Interviewer: The target is a thioesterase domain-containing protein, and the binder is a 74-residue minibinder.

Target sequence: MNQVPQWAESIISPLDQKLGLEITEMSPQRVVASMPVAGNEQPLGLLHGGASAAMVETLGSFAAMAYGWPDRAGVGVDLNVTHLRSARSGRVTGTATAVHLGRTVVTYQVDIVDDEGRQTATGRLTCQMVPLPPASRPTP

Starting binder sequence: SENYTAEELERMTREYEERAWDLRQRIYELMARLKATGDGEEAARILKEIDELGVEYIKTLKKLAEVRRRRAQQ

This is the structural model for those sequences.
């Protein structure tokens, strides 16, 4: 199993915390996480499509960070999500899978399923890989 | 809400950049040692050290980002 590195806890954002994201796998090729429907509802009590979109962004971004570690990060430049089924209760689970891992561009497919294994959304995140600061040895 | 002078922010920027660079190089060195070792006990110790340095490294990058943000506001 792809273990979640200890430093991944340091990149969990306030938005990820509000969503209730729980990451269980993290590698350059694959990230798995879940989040509850409760607290993430749209006005009629279904999982908000925006929460699913945020999950796609976060899982793809974590995967890109694992790929560029320790000197590069992914900056999301294109996010696409298609909503296929609603979810009313329980948790949804997202899986990011690498489509392309280049030097400067990475693309992840992210699929979201409900507790019954039915696909609720599918999406894609493309990131530009950029150097983390400092980009070169600091000088006096 | 802390108030730093431009000179203090410049010094902090340099210190955080130097720290981040040092931590990154140490992580790379440990990653190389991890690849070279055939000893499971040594590998476990190296992995733990990489994780600990990784936490400190991310903290340093966050501090650097904050100081750079404050400098841009002055």
């Amino acid at each position: 199993m792809n273990q979640v590195p200890q430093w991944a806890e340091s990149i969990i954002s306030p938005l990820d915390q509000k969503l209730g994201l729980e990451i269980t796998e993290m590698s350059p090729q694959r990230v798995v996480a879940s989040m509850p429907v409760a607290g993430n509802e749209q006005p009629l009590g279904l999982l908000h499509g925006g929460a699913s979109a945020a999950m796609v962004e976060t899982l793809g971004s974590f995967a890109a960070m694992a790929y560029g570690w320790p000197d590069r990060a992914g900056v999301g430049v294109d996010l696409n999500v298609t909503h296929l089924r609603s979810a009313r209760s329980g948790r949804v689970t997202g899986t990011a899978t690498a489509v392309h891992l280049g030097r400067t561009v990475v693309t992840y497919q992210v699929d979201i399923v409900d507790d019954e294994g039915r696909q609720t959304a599918t999406g894609r995140l493309t990131c530009q890989m950029v150097p983390l600061p400092p980009a070169s040895r600091p000088t006096p | 809400s802390e108030n730093y002078t431009a000179e203090e922010l410049e010094r902090m920027t340099r210190e955080y950049e130097e720290r981040a660079w040092d931590l990154r190089q140490r992580i790379y060195e440990l990653m190389a040692r991890l690849k070279a070792t055939g000893d499971g006990e040594e590998a476990a110790r190296i992995l733990k050290e990489i994780d600990e340095l990784g936490v400190e490294y991310i903290k340093t990058l966050k501090k650097l980002a904050e100081v750079r943000r404050r400098r841009a506001q002055q």

Where do they meet?

Designer: The binder's two helices cover a helical patch of the target (Gln6, Trp7, Ser10, Ile11) and loop residues including Pro5, Trp69 to Asp71, and the proline-rich stretch from Leu132 to Pro138. All structures and binding effects here are computed, not measured.

Interviewer: In binder helix 2, Gly54 just grazes target Trp7 and Trp69. What is your verdict on G54V?

Designer: Very unfavourable; predicted binding drops sharply, and the start remains the running best. The variant has no reliable modelled position on the target. There is probably no room for a branched side chain so close to the tryptophans.

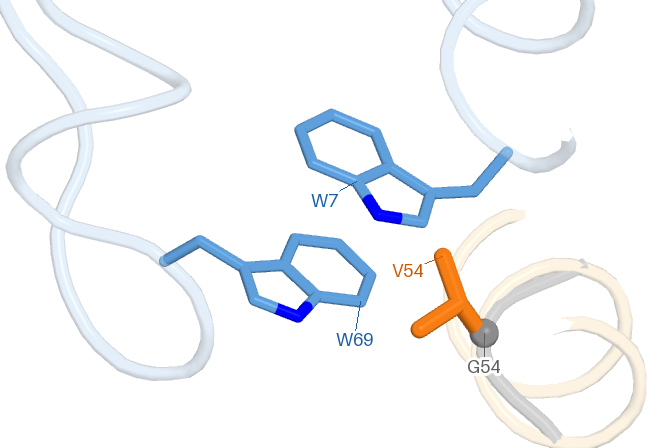
G54V laid onto the earlier pose, with the old residue gray, the new side chain orange, and target Trp7 and Trp69 blue. Only one of the repeated predictions is pictured each time, with dashes for its possible hydrogen bonds; only those that persist from model to model count as bonds in the text.

Interviewer: Leu64 and Arg68, also in helix 2, both rest against target Pro133. Do L64M and R68Y together tighten or loosen the modelled complex?

Designer: They tighten it, and both carry forward. Met64 reaches target Pro133 and Pro134, and Tyr68 lies against Pro133, while binder Leu61 loses contact with target Leu132. Aromatic rings often pack well with proline, but this variant cannot separate the two substitutions.

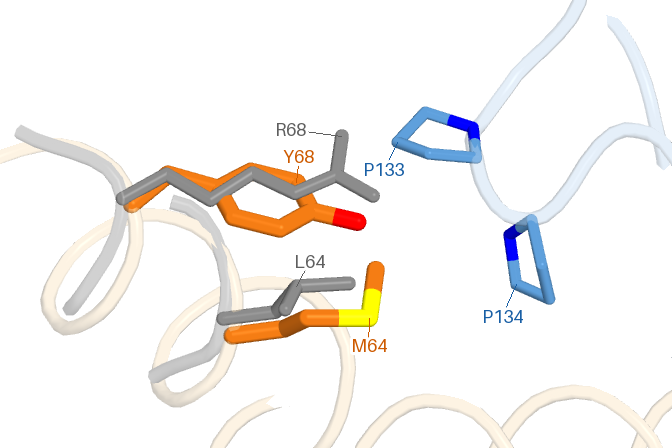
L64M and R68Y with target Pro133 and Pro134.

Interviewer: Tyr28 in binder helix 1 touches target Pro70 and Asp71, hydrogen bonding to the latter. Would Y28K make binding worse or better?

Designer: Better, the model predicts, so it joins the running best. Lys28 still touches both residues and forms a salt bridge with Asp71. A positive charge probably suits that carboxylate more than a neutral hydroxyl does.

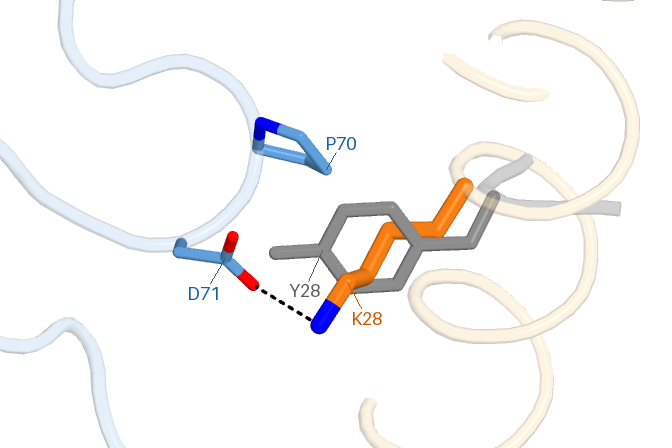
Y28K with target Pro70 and Asp71.

Interviewer: Binder Ala6, early in helix 1, has no lasting target contact. Which way does affinity move with A6P?

Designer: Predicted affinity stays about level, so alanine stays. Proline makes no steady contact either. It can disrupt helices, but may be tolerated this near the beginning of one.

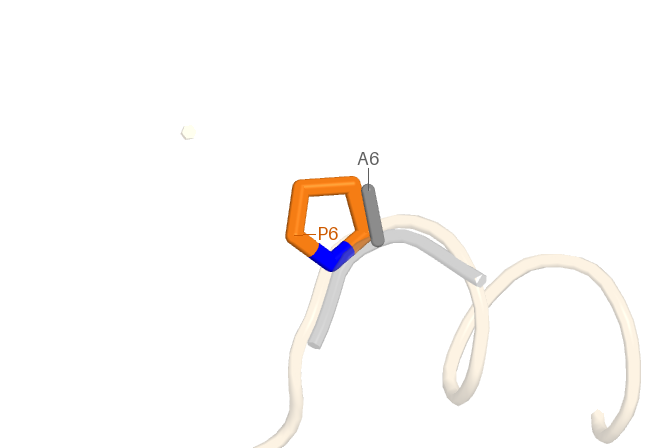
A6P, with no target residue close enough to draw.

Interviewer: Ala65 in helix 2 also lacks a steady contact. Does the A65L variant bind more tightly or more loosely than the running best?

Designer: Neither; it is expected to bind about as well and is not kept. Leucine only brushes target Pro133, probably burying too little surface to matter.

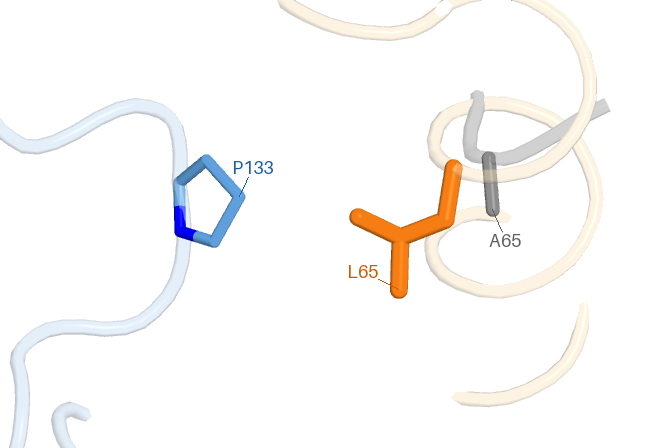
A65L with target Pro133.

Interviewer: Arg24 in helix 1 lies against target Pro70 and Asp71 and hydrogen bonds to the backbone of Leu132, Pro133 and Pro134. Binder Leu47 in helix 2 has no stable contact. Would R24D with L47V help or hurt?

Designer: The pair hurts predicted binding badly and is dropped. No dependable bound arrangement emerges. Aspartate cannot donate arginine's hydrogen bonds and may repel target Asp71, making it the likelier cause, though L47V could contribute.

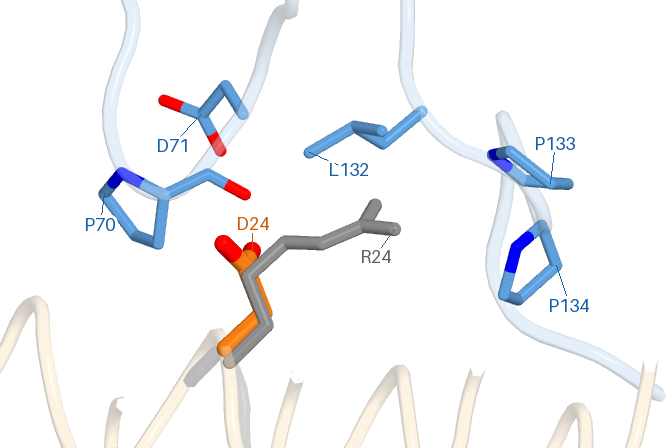
R24D laid onto the earlier pose, with target Pro70, Asp71 and Leu132 to Pro134.

Interviewer: Glu17 in helix 1 touches target Pro134 and Pro138. Asp51 in helix 2 touches target Pro5 and Gln6, hydrogen bonding to the Gln6 backbone. How do you judge E17Q with D51I?

Designer: Very unfavourable; computed binding falls steeply, and neither is kept. The model cannot place this variant with confidence. Isoleucine may fit poorly where a small polar group meets the target backbone, but the lost charge at position 17 could also matter.

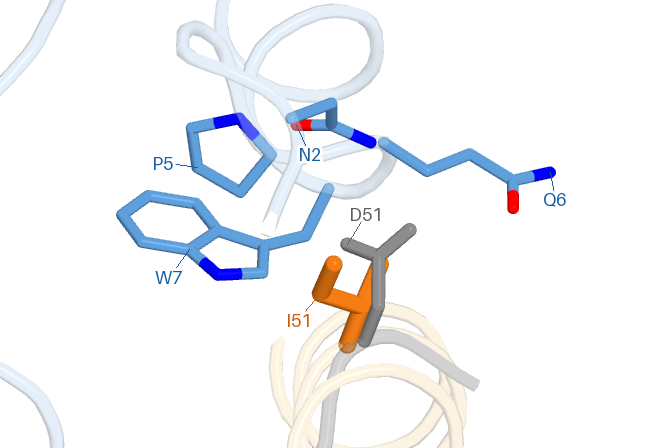
D51I laid onto the earlier pose, with target Asn2, Pro5, Gln6 and Trp7.

Interviewer: Val55 in helix 2 sits against target Gln6 and Trp7. Does V55N tighten or loosen the modelled complex?

Designer: It loosens it greatly, so valine stays. The binding geometry becomes too uncertain to read new contacts. Polar asparagine is probably a poor replacement for a nonpolar surface beside the tryptophan.

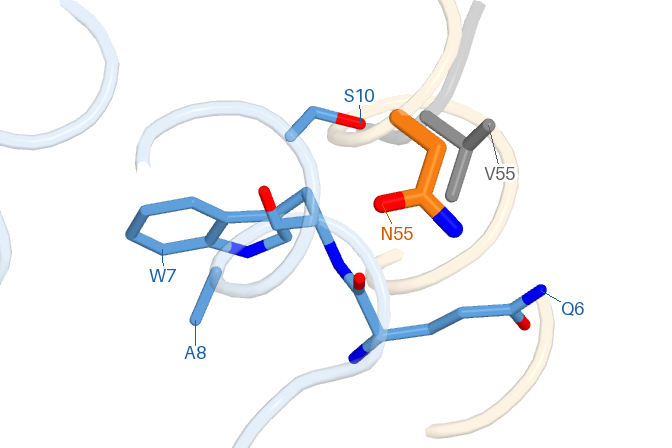
V55N laid onto the earlier pose, with target Gln6, Trp7, Ala8 and Ser10.

Interviewer: Met31 in helix 1 touches target Pro70. Tyr57 in helix 2 packs against target Trp69 and Pro70 and hydrogen bonds to the Pro70 backbone. Would M31S with Y57F make binding worse or better?

Designer: Worse, by prediction, and both are dropped. Ser31 has no steady contact, while Phe57 keeps the packing and adds target Leu132 but lacks the hydrogen bond. Binder Arg24 gains a salt bridge with target Asp71 but loses its bond to Pro133, and binder Met64 loses target Pro134. Either the shorter side chain at 31 or the missing hydroxyl at 57 could be responsible.

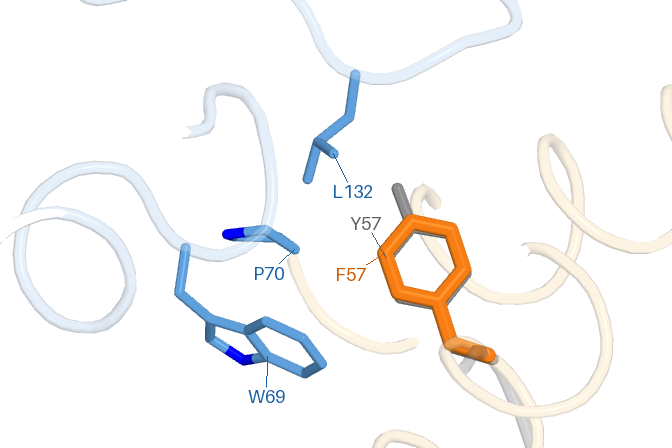
Y57F with target Trp69, Pro70 and Leu132.

Interviewer: Back at binder Arg24, which links target Pro70 and Asp71 to the backbone of Leu132 through Pro134, which way does R24M move affinity?

Designer: Downward in the model, so arginine stays. Methionine preserves the packing against Pro70 and Asp71 but makes none of the backbone hydrogen bonds. That suggests arginine's polar tip matters beyond what its long stem supplies.

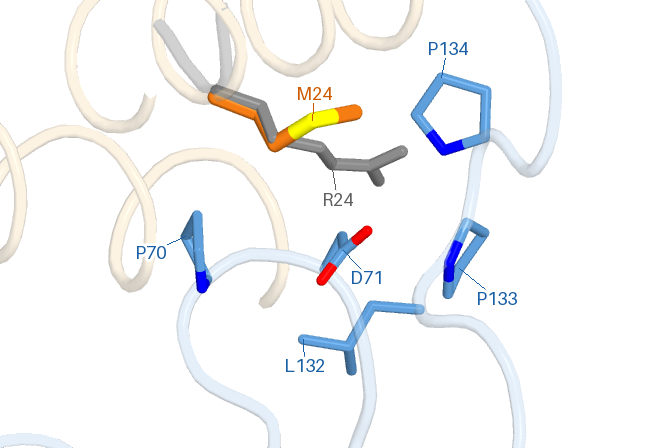
R24M with target Pro70, Asp71 and Leu132 to Pro134.

Interviewer: Binder Lys28 touches target Pro70 and pairs with Asp71, while binder Tyr57 touches target Trp69 and bonds to Pro70. Does K28R with Y57F bind more tightly or more loosely than the running best?

Designer: More loosely, the model says, so neither carries forward. Arg28 keeps the salt bridge without the packing, and Phe57 keeps the packing without the hydrogen bond. Binder Leu61 gains target Pro133, but binder Arg24 loses its bond to that proline and binder Met64 loses target Pro134. Both Y57F variants decline, which points to the hydroxyl, although neither isolates it.

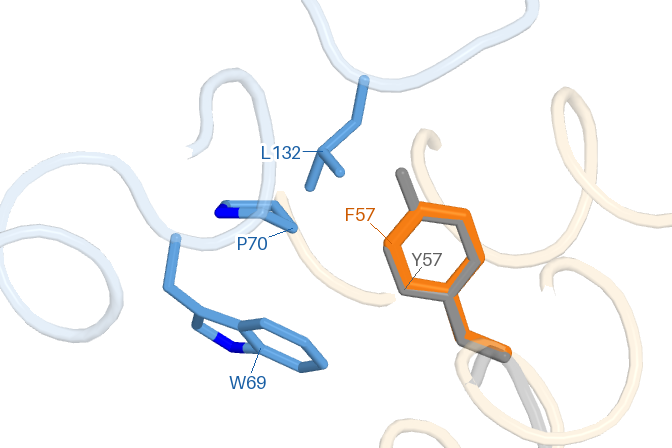
Y57F with target Trp69, Pro70 and Leu132.

Interviewer: Binder Met64 lies against target Pro133 and Pro134. Would M64L, restoring the starting residue, help or hurt?

Designer: It is predicted to help, and this becomes the running best. Leu64 touches only Pro133, so the contacts do not explain the gain. The result suggests that R68Y drives the earlier paired improvement, though binder position 28 differs between the comparisons.

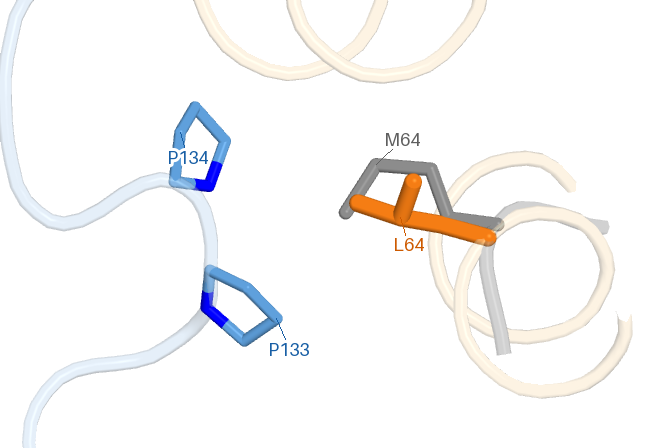
M64L with target Pro133 and Pro134.

Interviewer: In helix 2, Tyr57 meets target Trp69 and Pro70, and Lys62 hydrogen bonds to the backbone of target Ser10. What is the verdict on Y57I with K62S?

Designer: Very unfavourable; predicted binding goes far down, and the pair is discarded. Ile57 retains only Trp69, losing both packing and bonding to Pro70, and Ser62 has no lasting contact. Both side chains are probably too short to replace the originals, but their shares of the loss are unknown.

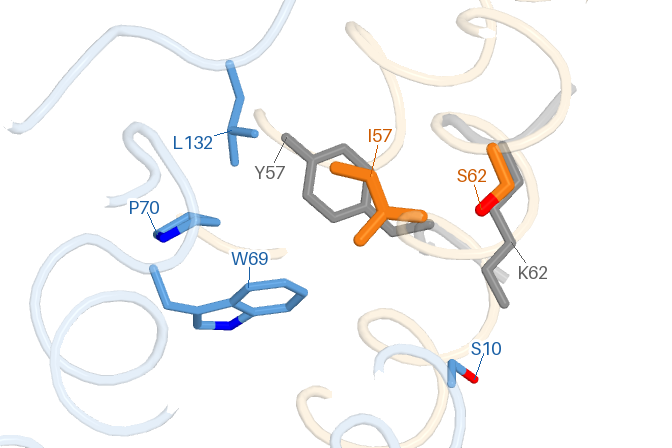
Y57I and K62S with target Ser10, Trp69, Pro70 and Leu132.

Interviewer: On the same helix, Glu52 has no steady contact, and Leu61 now touches target Leu132 and Pro133. Do E52Q and L61I tighten or loosen the complex?

Designer: Neither; modelled binding is essentially unchanged, and the running best stands. Gln52 remains uninvolved and Ile61 touches the same residues, so a similar hydrophobic side chain seems to serve there.

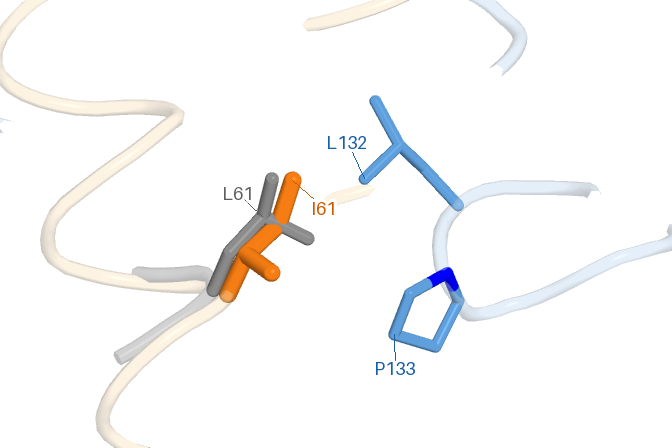
L61I with target Leu132 and Pro133.

Interviewer: Binder Leu47 has no regular partner on the target. Would L47T make binding worse or better?

Designer: Neither, by prediction, and it is not adopted. Threonine also stays out of the interface, which fits R24D being the main problem in the variant containing L47V.

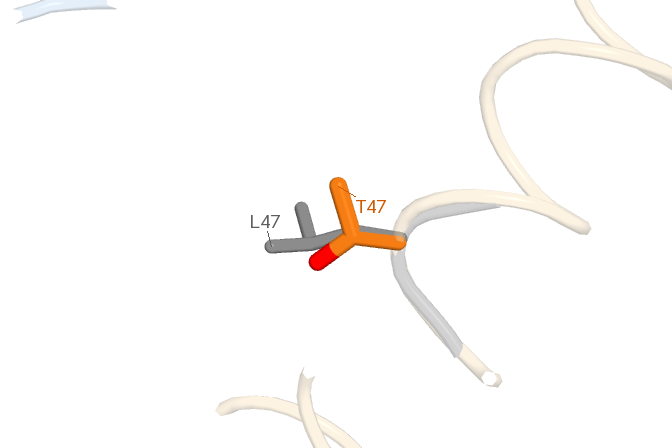
L47T, with no target residue near enough to show.

Interviewer: Asp22 and Lys35 in helix 1 make no persistent target contacts. Where does affinity go with D22E and K35E?

Designer: Computed affinity hardly moves, and neither is kept. Neither glutamate engages the target, which probably explains why even a charge reversal is tolerated.

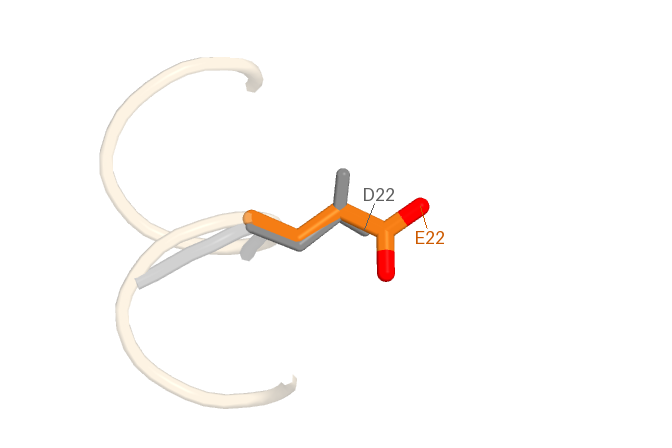
D22E, with no target residue within drawing range.

Interviewer: Binder Ala6 still lacks a steady contact. With Leu64 restored, does A6P bind more tightly or more loosely than the running best?

Designer: Again it is expected to bind about as well, and alanine stays. Proline still makes no lasting contact.

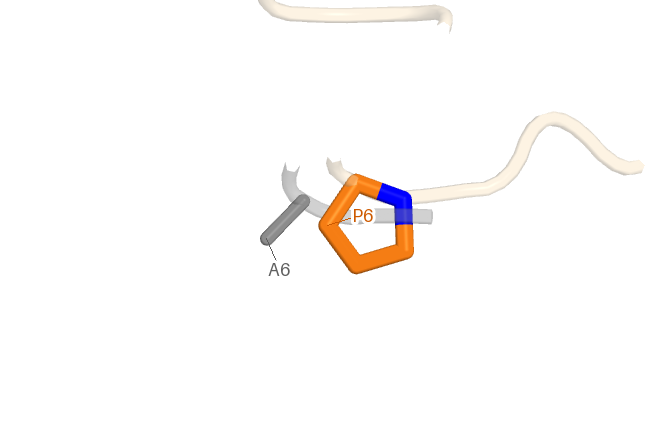
A6P, with no target residue close enough to draw.

Interviewer: Leu53 in helix 2 has no consistent target contact. Would L53I help or hurt?

Designer: Neither, really, in the prediction, so leucine remains. Isoleucine is chemically similar and also sits outside the interface.

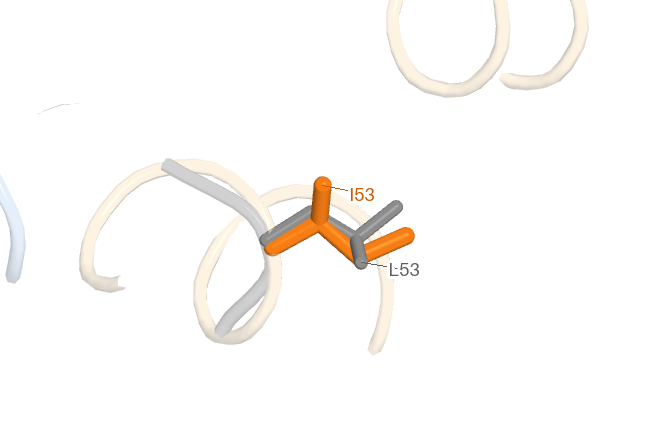
L53I, with no target residue near enough to show.

Interviewer: Which design is best overall?

Designer: The one that differs from the start by Y28K and R68Y. It is predicted to bind far better than the start, with a confidently modelled interface.

Its sequence: SENYTAEELERMTREYEERAWDLRQRIKELMARLKATGDGEEAARILKEIDELGVEYIKTLKKLAEVYRRRAQQ

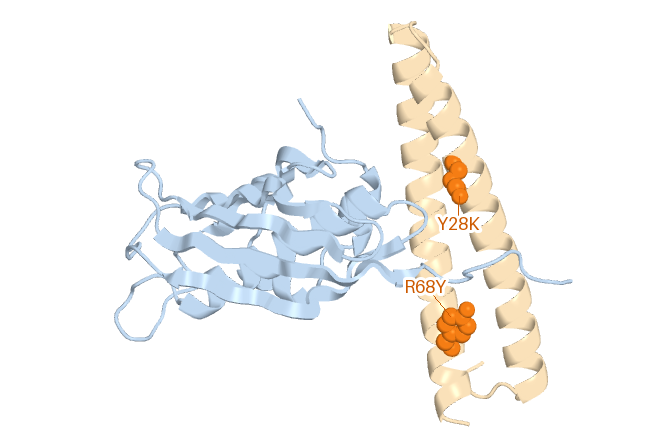
The final complex, with the target pale blue, the binder pale orange, and the Y28K and R68Y side chains as orange spheres.

Interviewer: What does this target want from a binder?

Designer: On helix 1, the predictions favor Arg24, which hydrogen bonds to the backbone of the target's proline-rich loop, and Lys28, which pairs with target Asp71. Binder Glu17, Glu18 and Trp21 also cover that loop, and binder Ile27 and Met31 cover target Pro70, though none of these is varied alone.

On helix 2, they favor tiny Gly54 beside the target's tryptophans and nonpolar Val55 against target Trp7. At target Pro133, they prefer Leu64 to methionine and probably favor an aromatic Tyr68, while binder position 61 accepts leucine or isoleucine. Paired substitutions suggest keeping Tyr57 with its hydroxyl and, less certainly, Asp51 and Lys62. Binder Ile58 packs between the target's helical patch and Trp69 but is untested.

The predictions argue against bulk at 54, a polar side chain at 55, and removing the hydrogen bond donors at 24 or, probably, 57. Substitutions confined to positions outside the interface leave predicted binding about where it is.